The target is a DUF3783 domain-containing protein from Lachnospiraceae: MAQTILLFRINRDKYAVVQNVCRTLGIRIIDVARKDYSQKLGTLAQIQGFTREAKKYDGPEFPAEMLIFSEMNSDQVDVFLAEYKKSGVEPIALKAVITGNNIFWTAERTQKELLREHLFMSNIYKSNM

The starting binder is a nanobody, numbered sequentially along its chain: EVQLVESGGGLVQPGGSLTLSCAASGSSISDYLMAWYRQAPGKKRELVAGIGRSLMINYMDSVKGRFTISRDNAKNSVYLQMNSLRAEDTAVYYCAAVAFLPEGDTEYWGQGTLVTVSS

Predicted complex (target, then binder):
């Protein structure tokens, strides 16, 4: 039930902004350690019914910063994004809301899928299909 | 394989509003990035708005703040709410679904619905 944000390799200046916004809005922050990137989003967000699996992630750090919203509706997400924007710091490119489908994805899979969507969306804007 | 049918197009005055709908069948849209494109006569088809499987949304600059894309996976439908319409929004609007597959991305398209913005 508590609004929660999962953070993955967020650069120092952006992290400070996220902390301030979350403090103001009462949003819980979960800093996900690299060793946990093979866990499901539901596990990392501490959702009831998800348990930690006995596997570690031993791959490289994610190529991009990533922020995942948990237990937040569209209005709550919009408020967070508006407050973040006031800081003037660059946006975090990869963002997602936990859904009934992606809650079972690992953090690693989530990063890969969000990068694919991001590249697709960026190429479409540039290429005028 | 997914089939897409757009509806909601029509003639509207500048400043007016329309809601476009895209009904999907054959597959659940929860597995797809969904997008609205438009094409005006003599112009290239352009992305208007996209909404990802994890609800990441992007808009072309000229529609930002006026158009809202949404998806309802339970109803297998995608919507485009268009407000503050302008003459330059006149186009055929297409719904598209993108599957991200290991061997490459596959796109599925609807037949389009005409939106005319005219005094």
């Amino acid at each position: 039930m508590a609004q929660t944000i999962l953070l993955f390799r967020i650069n120092r200046d952006k992290y400070a902004v996220v902390q301030n916004v979350c403090r103001t809005l009462g949003i819980r922050i979960i800093d996900v350690a690299r060793k946990d990137y093979s866990q499901k989003l539901g596990t990392l967000a501490q959702i009831q019914g998800f348990t930690r699996e006995a596997k570690k992630y031993d791959g490289p750090e994610f190529p991009a910063e990533m922020l995942i919203f948990s237990e937040m509706n569209s209005d709550q997400v919009d408020v967070f994004l508006a407050e973040y924007k006031k800081s003037g710091v660059e946006p975090i490119a990869l963002k997602a809301v936990i859904t009934g489908n992606n809650i079972f994805w690992t953090a690693e899979r989530t990063q890969k899928e969000l990068l694919r969507e991001h590249l697709f969306m960026s190429n479409i804007y540039k290429s005028n299909m | 394989e997914v089939q897409l049918v757009e509806s909601g197009g029509g003639l509207v005055q500048p400043g007016g509003s329309l809601t476009l709908s895209c009904a999907a069948s054959g597959s659940s849209i929860s597995d797809y990035l969904m997008a609205w494109y438009r094409q005006a006569p003599g112009k290239k088809r352009e992305l208007v708005a996209g909404i990802g499987r994890s609800l990441m949304i992007n808009y072309m600059d000229s529609v930002k703040g006026r158009f809202t894309i949404s998806r309802d996976n339970a109803k297998n439908s995608v919507y485009l709410q268009m407000n503050s319409l302008r003459a330059e929004d006149t186009a055929v609007y297409y719904c598209a679904a993108v599957a991200f597959l290991p061997e490459g991305d596959t796109e599925y398209w609807g037949q389009g619905t005409l939106v005319t913005v005219s005094s």

The site combines a target helix, carrying E113, R116, E117, F120 and M121, with a neighbouring strand and loop around V97 and N102. The binder's CDR3 lies against the helix, while CDR2 reaches both regions. All structures and outcomes here come from computer prediction, with nothing measured in an assay.

## Trial 1: D105M + E107P

In CDR3, D105 forms a salt bridge with target R116, and E107 rests against target F120. Replacing both decreases predicted affinity, and the model cannot place the binder reliably. The lost charge pair or proline's backbone constraint could be responsible.

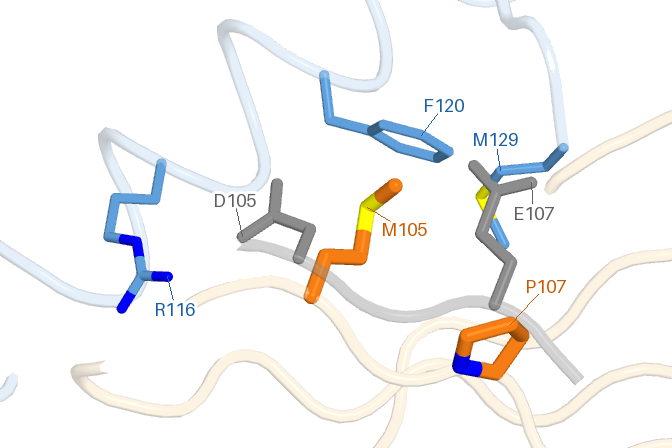
D105M + E107P near target R116, F120 and M129, with old side chains gray, new ones orange and target residues blue. Only one of the repeated predictions is pictured each time, with dashes for its possible hydrogen bonds; the text counts only contacts that most of the models share.

## Trial 2: L101E

L101 in CDR3 has a backbone hydrogen bond to target R116. With glutamate here, predicted affinity increases greatly, and the replacement is kept. The contact is unchanged, so the gain may reflect longer-range attraction to the positive arginine.

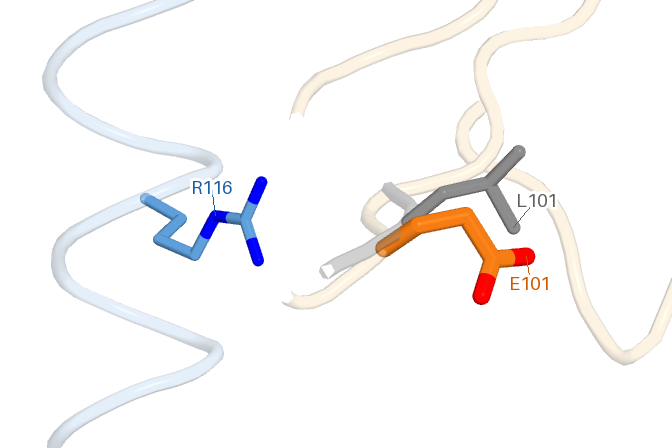
L101E beside target R116.

## Trial 3: G52H

G52 in CDR2 only grazes target E117. Histidine makes a much poorer predicted binder than the best design so far. No dependable pose emerges, perhaps because there is no room for a ring where glycine sits.

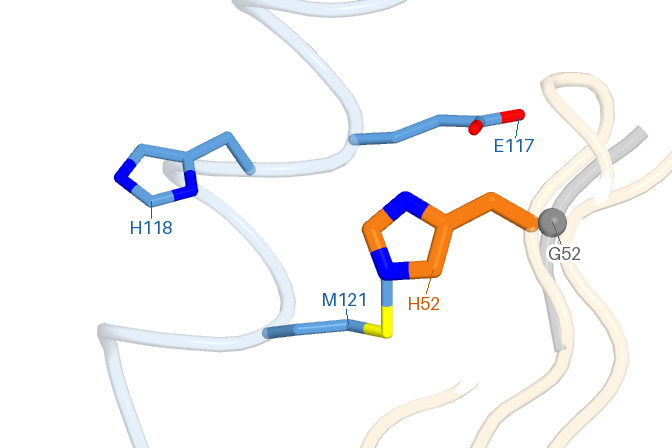
G52H laid onto the earlier pose, with target E117, H118 and M121.

## Trial 4: M56D + F100I

M56 in CDR2 now touches target K95, while F100 in CDR3 covers target R116, E117 and F120. The pair is predicted to be very harmful. I100 keeps those neighbours and D56 hydrogen-bonds to target H118, but the binder shifts and its R53 loses a salt bridge to target E113. Either replacement could cause this.

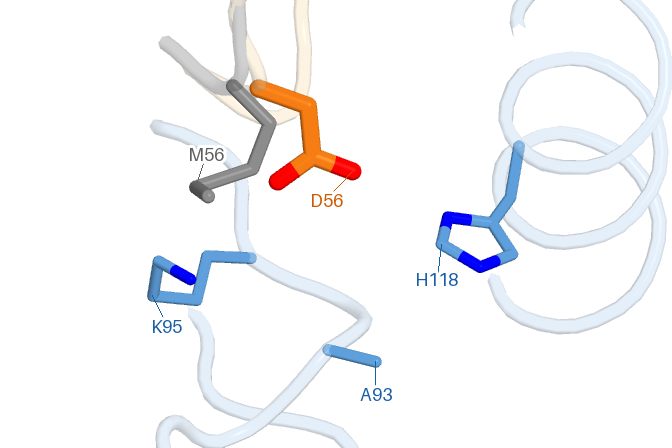
M56D with target A93, K95 and H118, the old binder laid onto the new pose.

## Trial 5: S54I + G104D

S54 in CDR2 touches target A96 and hydrogen-bonds to target N102 and, backbone to backbone, V97. G104 in CDR3 brushes target R116. Predicted affinity decreases sharply, leaving the pose uncertain. Branched isoleucine may fit badly beside the strand, though the aspartate could also contribute.

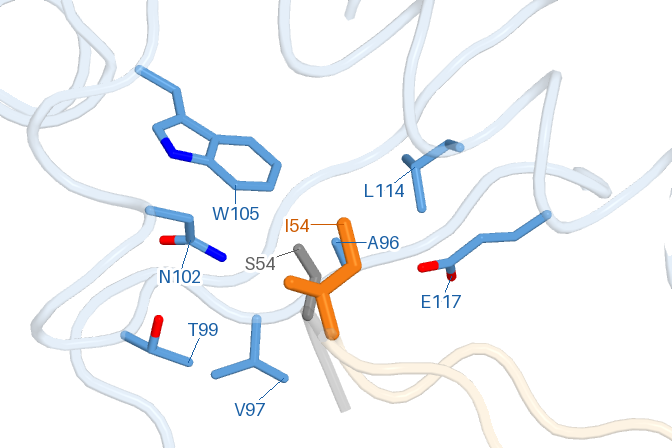
S54I among target A96, V97, T99, N102, W105, L114 and E117.

## Trial 6: L33M

L33 in CDR1 sits against target E117, F120 and M121. Methionine is predicted to be harmless but no improvement, so leucine stays. It meets the same three residues, probably because it is similarly sized and nonpolar.

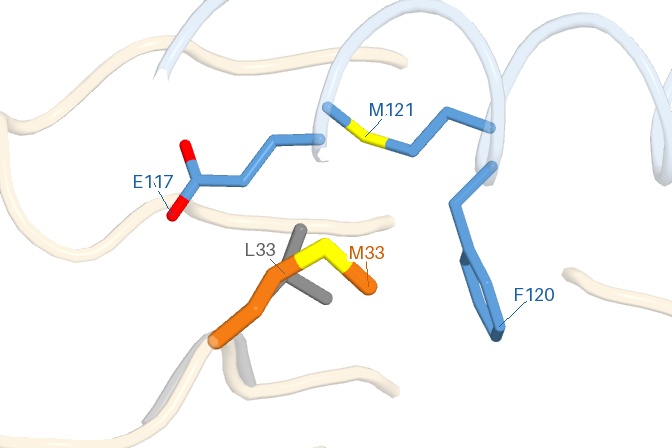
L33M against target E117, F120 and M121.

## Trial 7: V98F + F100E

Both CDR3 residues contact target F120, and F100 also reaches target R116 and E117. The result is a far poorer predicted binder, with no reliable placement. A ring at 98 might crowd the helix, and glutamate at 100 might be repelled by target E117.

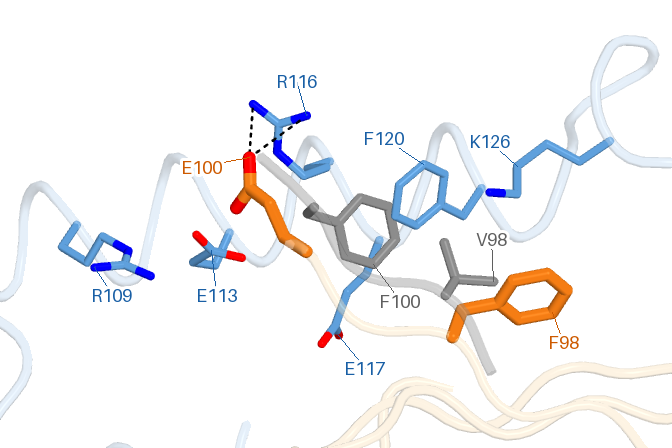
V98F + F100E with nearby target residues, including R116, E117 and F120.

## Trial 8: L33R

This replacement puts a charge where leucine meets target E117, F120 and M121. Predicted affinity decreases greatly. Arginine touches all three, but the binder moves, losing packing against target A96 and E113. Since methionine is tolerated, the position seems to suit a moderate nonpolar side chain despite the nearby glutamate.

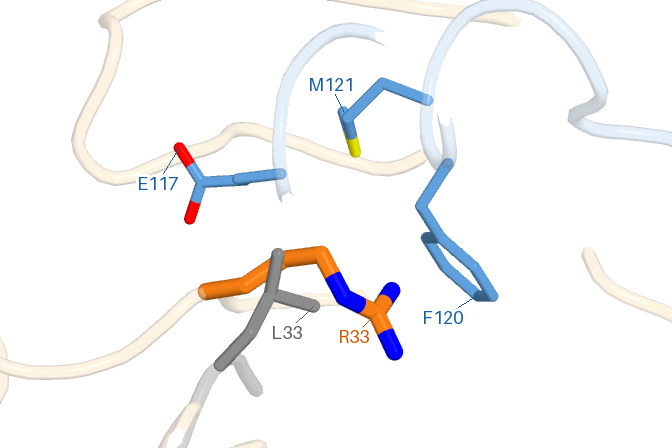
L33R against target E117, F120 and M121.

## Trial 9: F100S

Here the binder's ring over target R116, E117 and F120 is replaced on its own. Serine is predicted to be very harmful, and the model finds no convincing pose. It probably cannot supply the broad surface that covers the target's phenylalanine and the carbon stems of its charged neighbours.

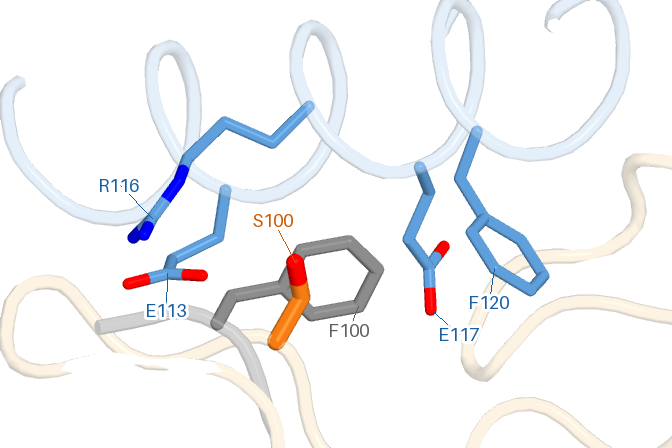
F100S beside target E113, R116, E117 and F120.

## Trial 10: N58I

N58 in CDR2 leans on target M121. Isoleucine gives a much poorer predicted binder. It still touches M121, but the pose shifts and binder S54 loses its backbone bond to target V97. Branching close to the backbone may be awkward here, even beside a nonpolar partner.

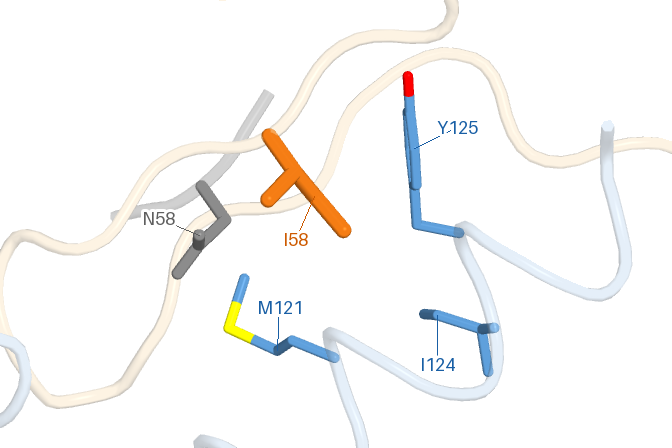
N58I near target M121, I124 and Y125.

## Trial 11: E101G

Binder E101 has a backbone hydrogen bond to target R116. Removing its side chain decreases predicted affinity steeply. That bond survives, but the binder shifts and its S54 loses both hydrogen bonds. Lost charge and a looser loop are plausible causes.

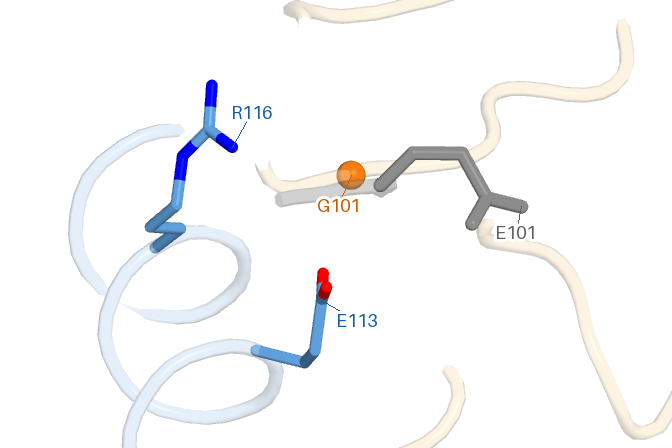
E101G with target E113 and R116, the old binder laid onto the new pose.

## Trial 12: N58K + E107V

Binder N58 and E107 contact target M121 and F120, respectively. Predicted affinity increases, making this the best design so far. Both new residues keep those partners, binder D105 gains contact with target F120, and binder S54 leaves target A96. Lysine's unbranched stem may suit methionine, and valine the aromatic ring, but the credit cannot be divided.

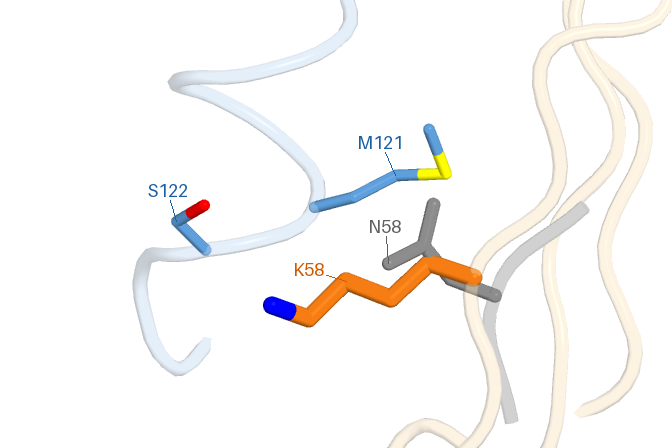
N58K beside target M121 and S122.

## Trial 13: M56H

Binder M56 now nestles among target L94, K95, L114, E117 and H118. Histidine is predicted to be very harmful. In the shifted pose it touches only target A93, and binder S54 loses its hydrogen bonds. A rigid, polar ring probably cannot follow flexible methionine into this pocket.

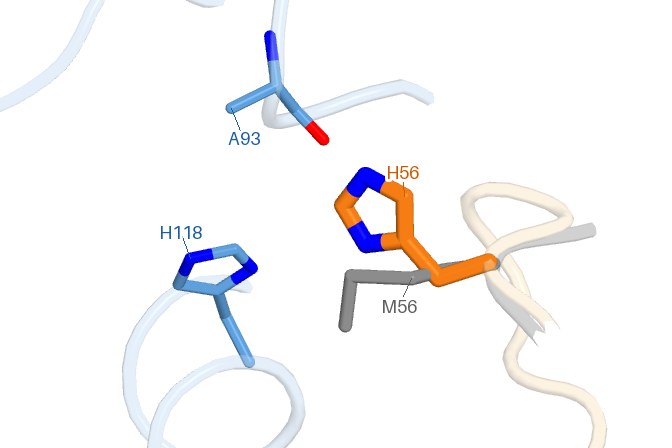
M56H with target A93 and H118, the old binder laid onto the new pose.

## Trial 14: E101Y

Tyrosine replaces the binder glutamate that has a backbone bond to target R116. This is a poorer predicted binder. The bond persists, and CDR1 gains hydrogen bonds to target T99 and N101, but binder S54 loses its own as the pose moves. Glutamate outperforms three uncharged residues here, which suggests that its charge matters.

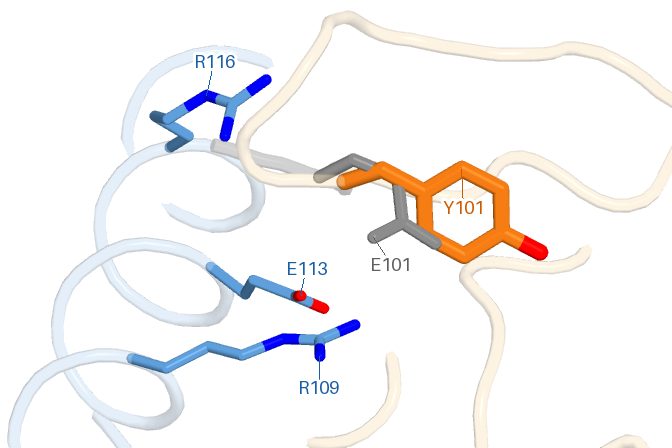
E101Y with target R109, E113 and R116, the old binder laid onto the new pose.

## Trial 15: S54N + F100N

Binder S54 bonds to target V97 and N102, while F100 spans target R116, E117 and F120. With two asparagines, predicted affinity decreases markedly and the placement becomes uncertain. Given trial 9, losing the ring could suffice, so the effect of S54N remains unknown.

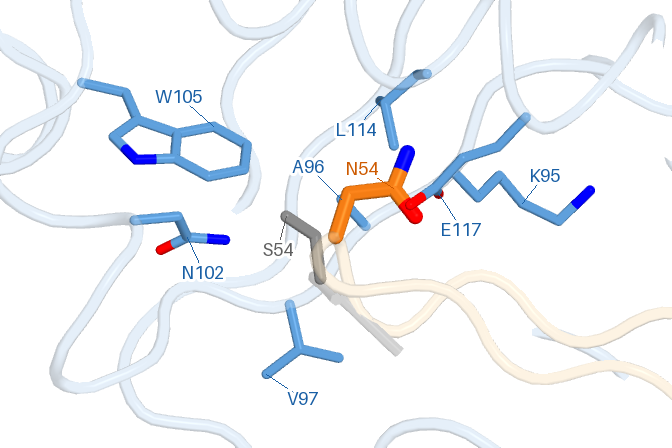
S54N laid onto the earlier pose, with target residues including A96, V97, N102 and W105.

## Trial 16: V98L + F100V

Both binder positions touch target F120, with F100 extending to target R116 and E117. These nonpolar replacements make a much poorer predicted binder. V100 reaches only F120, as does L98, and CDR2 loses its bonds to target V97 and N102. Nonpolar character alone seems insufficient at 100, although L98 may share the blame.

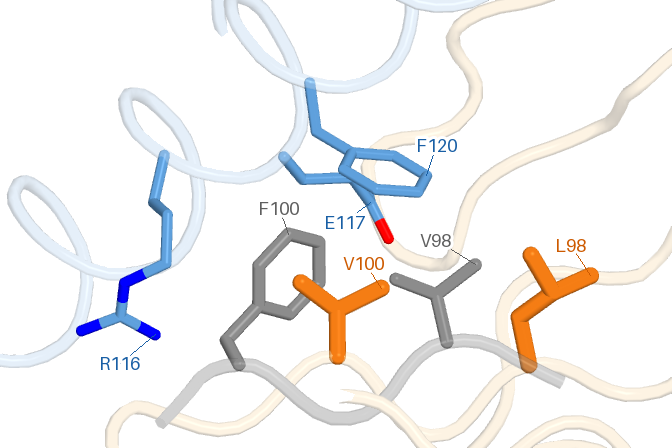
V98L + F100V against target R116, E117 and F120.

## Trial 17: S30N + G104I

S30 in CDR1 now only skims target N101, as binder G104 does target R116. Predicted affinity is essentially unchanged, and the pair is not kept. The new residues make equally faint contact, suggesting that both lie at the interface's rim.

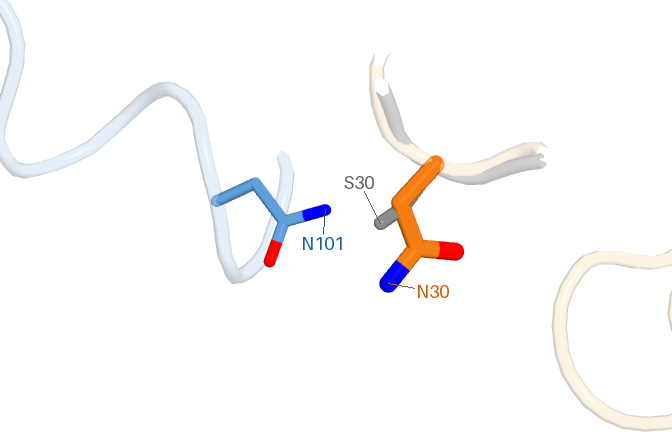
S30N near target N101.

## Trial 18: S54F

Binder S54 hydrogen-bonds to target N102 and the backbone of target V97. Phenylalanine is predicted to be helpful and is kept. It preserves the backbone bond and trades the other for packing against target A96, N102 and W105, while binder L55 gains target F69 and V77. The added buried surface probably outweighs the lost hydrogen bond.

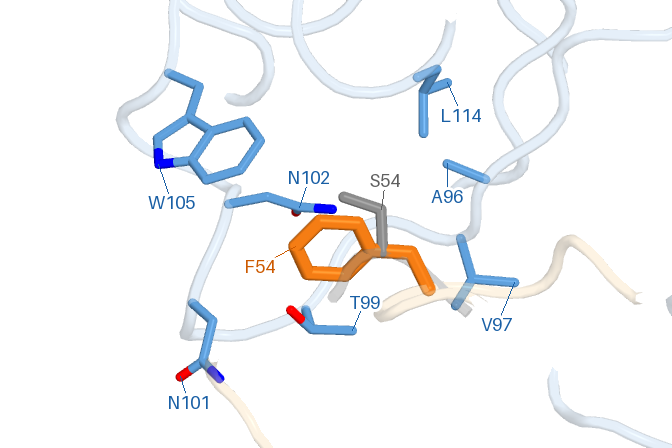
S54F among target residues including A96, V97, N102 and W105.

## What the target asks of a binder

The best design overall carries S54F + N58K + L101E + E107V and is a far better predicted binder than the start: EVQLVESGGGLVQPGGSLTLSCAASGSSISDYLMAWYRQAPGKKRELVAGIGRFLMIKYMDSVKGRFTISRDNAKNSVYLQMNSLRAEDTAVYYCAAVAFEPEGDTVYWGQGTLVTVSS

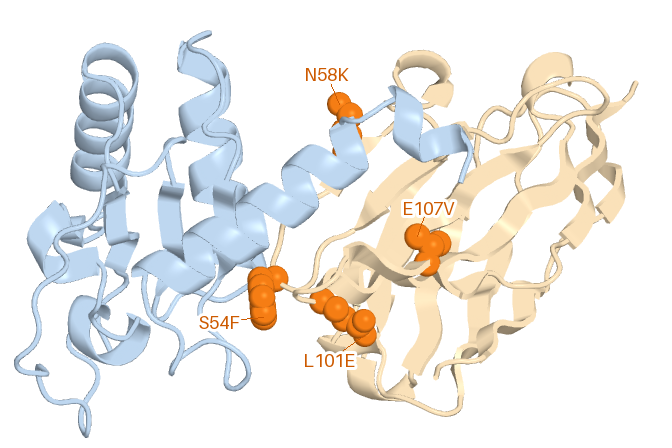
The final complex, with the target pale blue, the binder pale orange and side chains that differ from the start as orange spheres.

Along the target helix, the predictions favor phenylalanine at binder position 100 and leucine or methionine at 33, with V98 and V107 adding nonpolar contact around target F120. Complementary charges border this patch: binder R53 pairs with target E113 and E117, and binder D105 with target R116, near which glutamate is preferred at binder position 101.

At the target strand, they favor an aromatic residue at binder position 54 that keeps the backbone bond to target V97, followed by nonpolar L55 and flexible M56. Binder K58 is accommodated against target M121, though it is tested only alongside E107V.

The predictions argue against histidine at binder positions 52 or 56, arginine at 33, isoleucine at 58 and smaller side chains at 100. They also disfavor replacements that keep their own contacts but break CDR2's backbone bond to the target strand.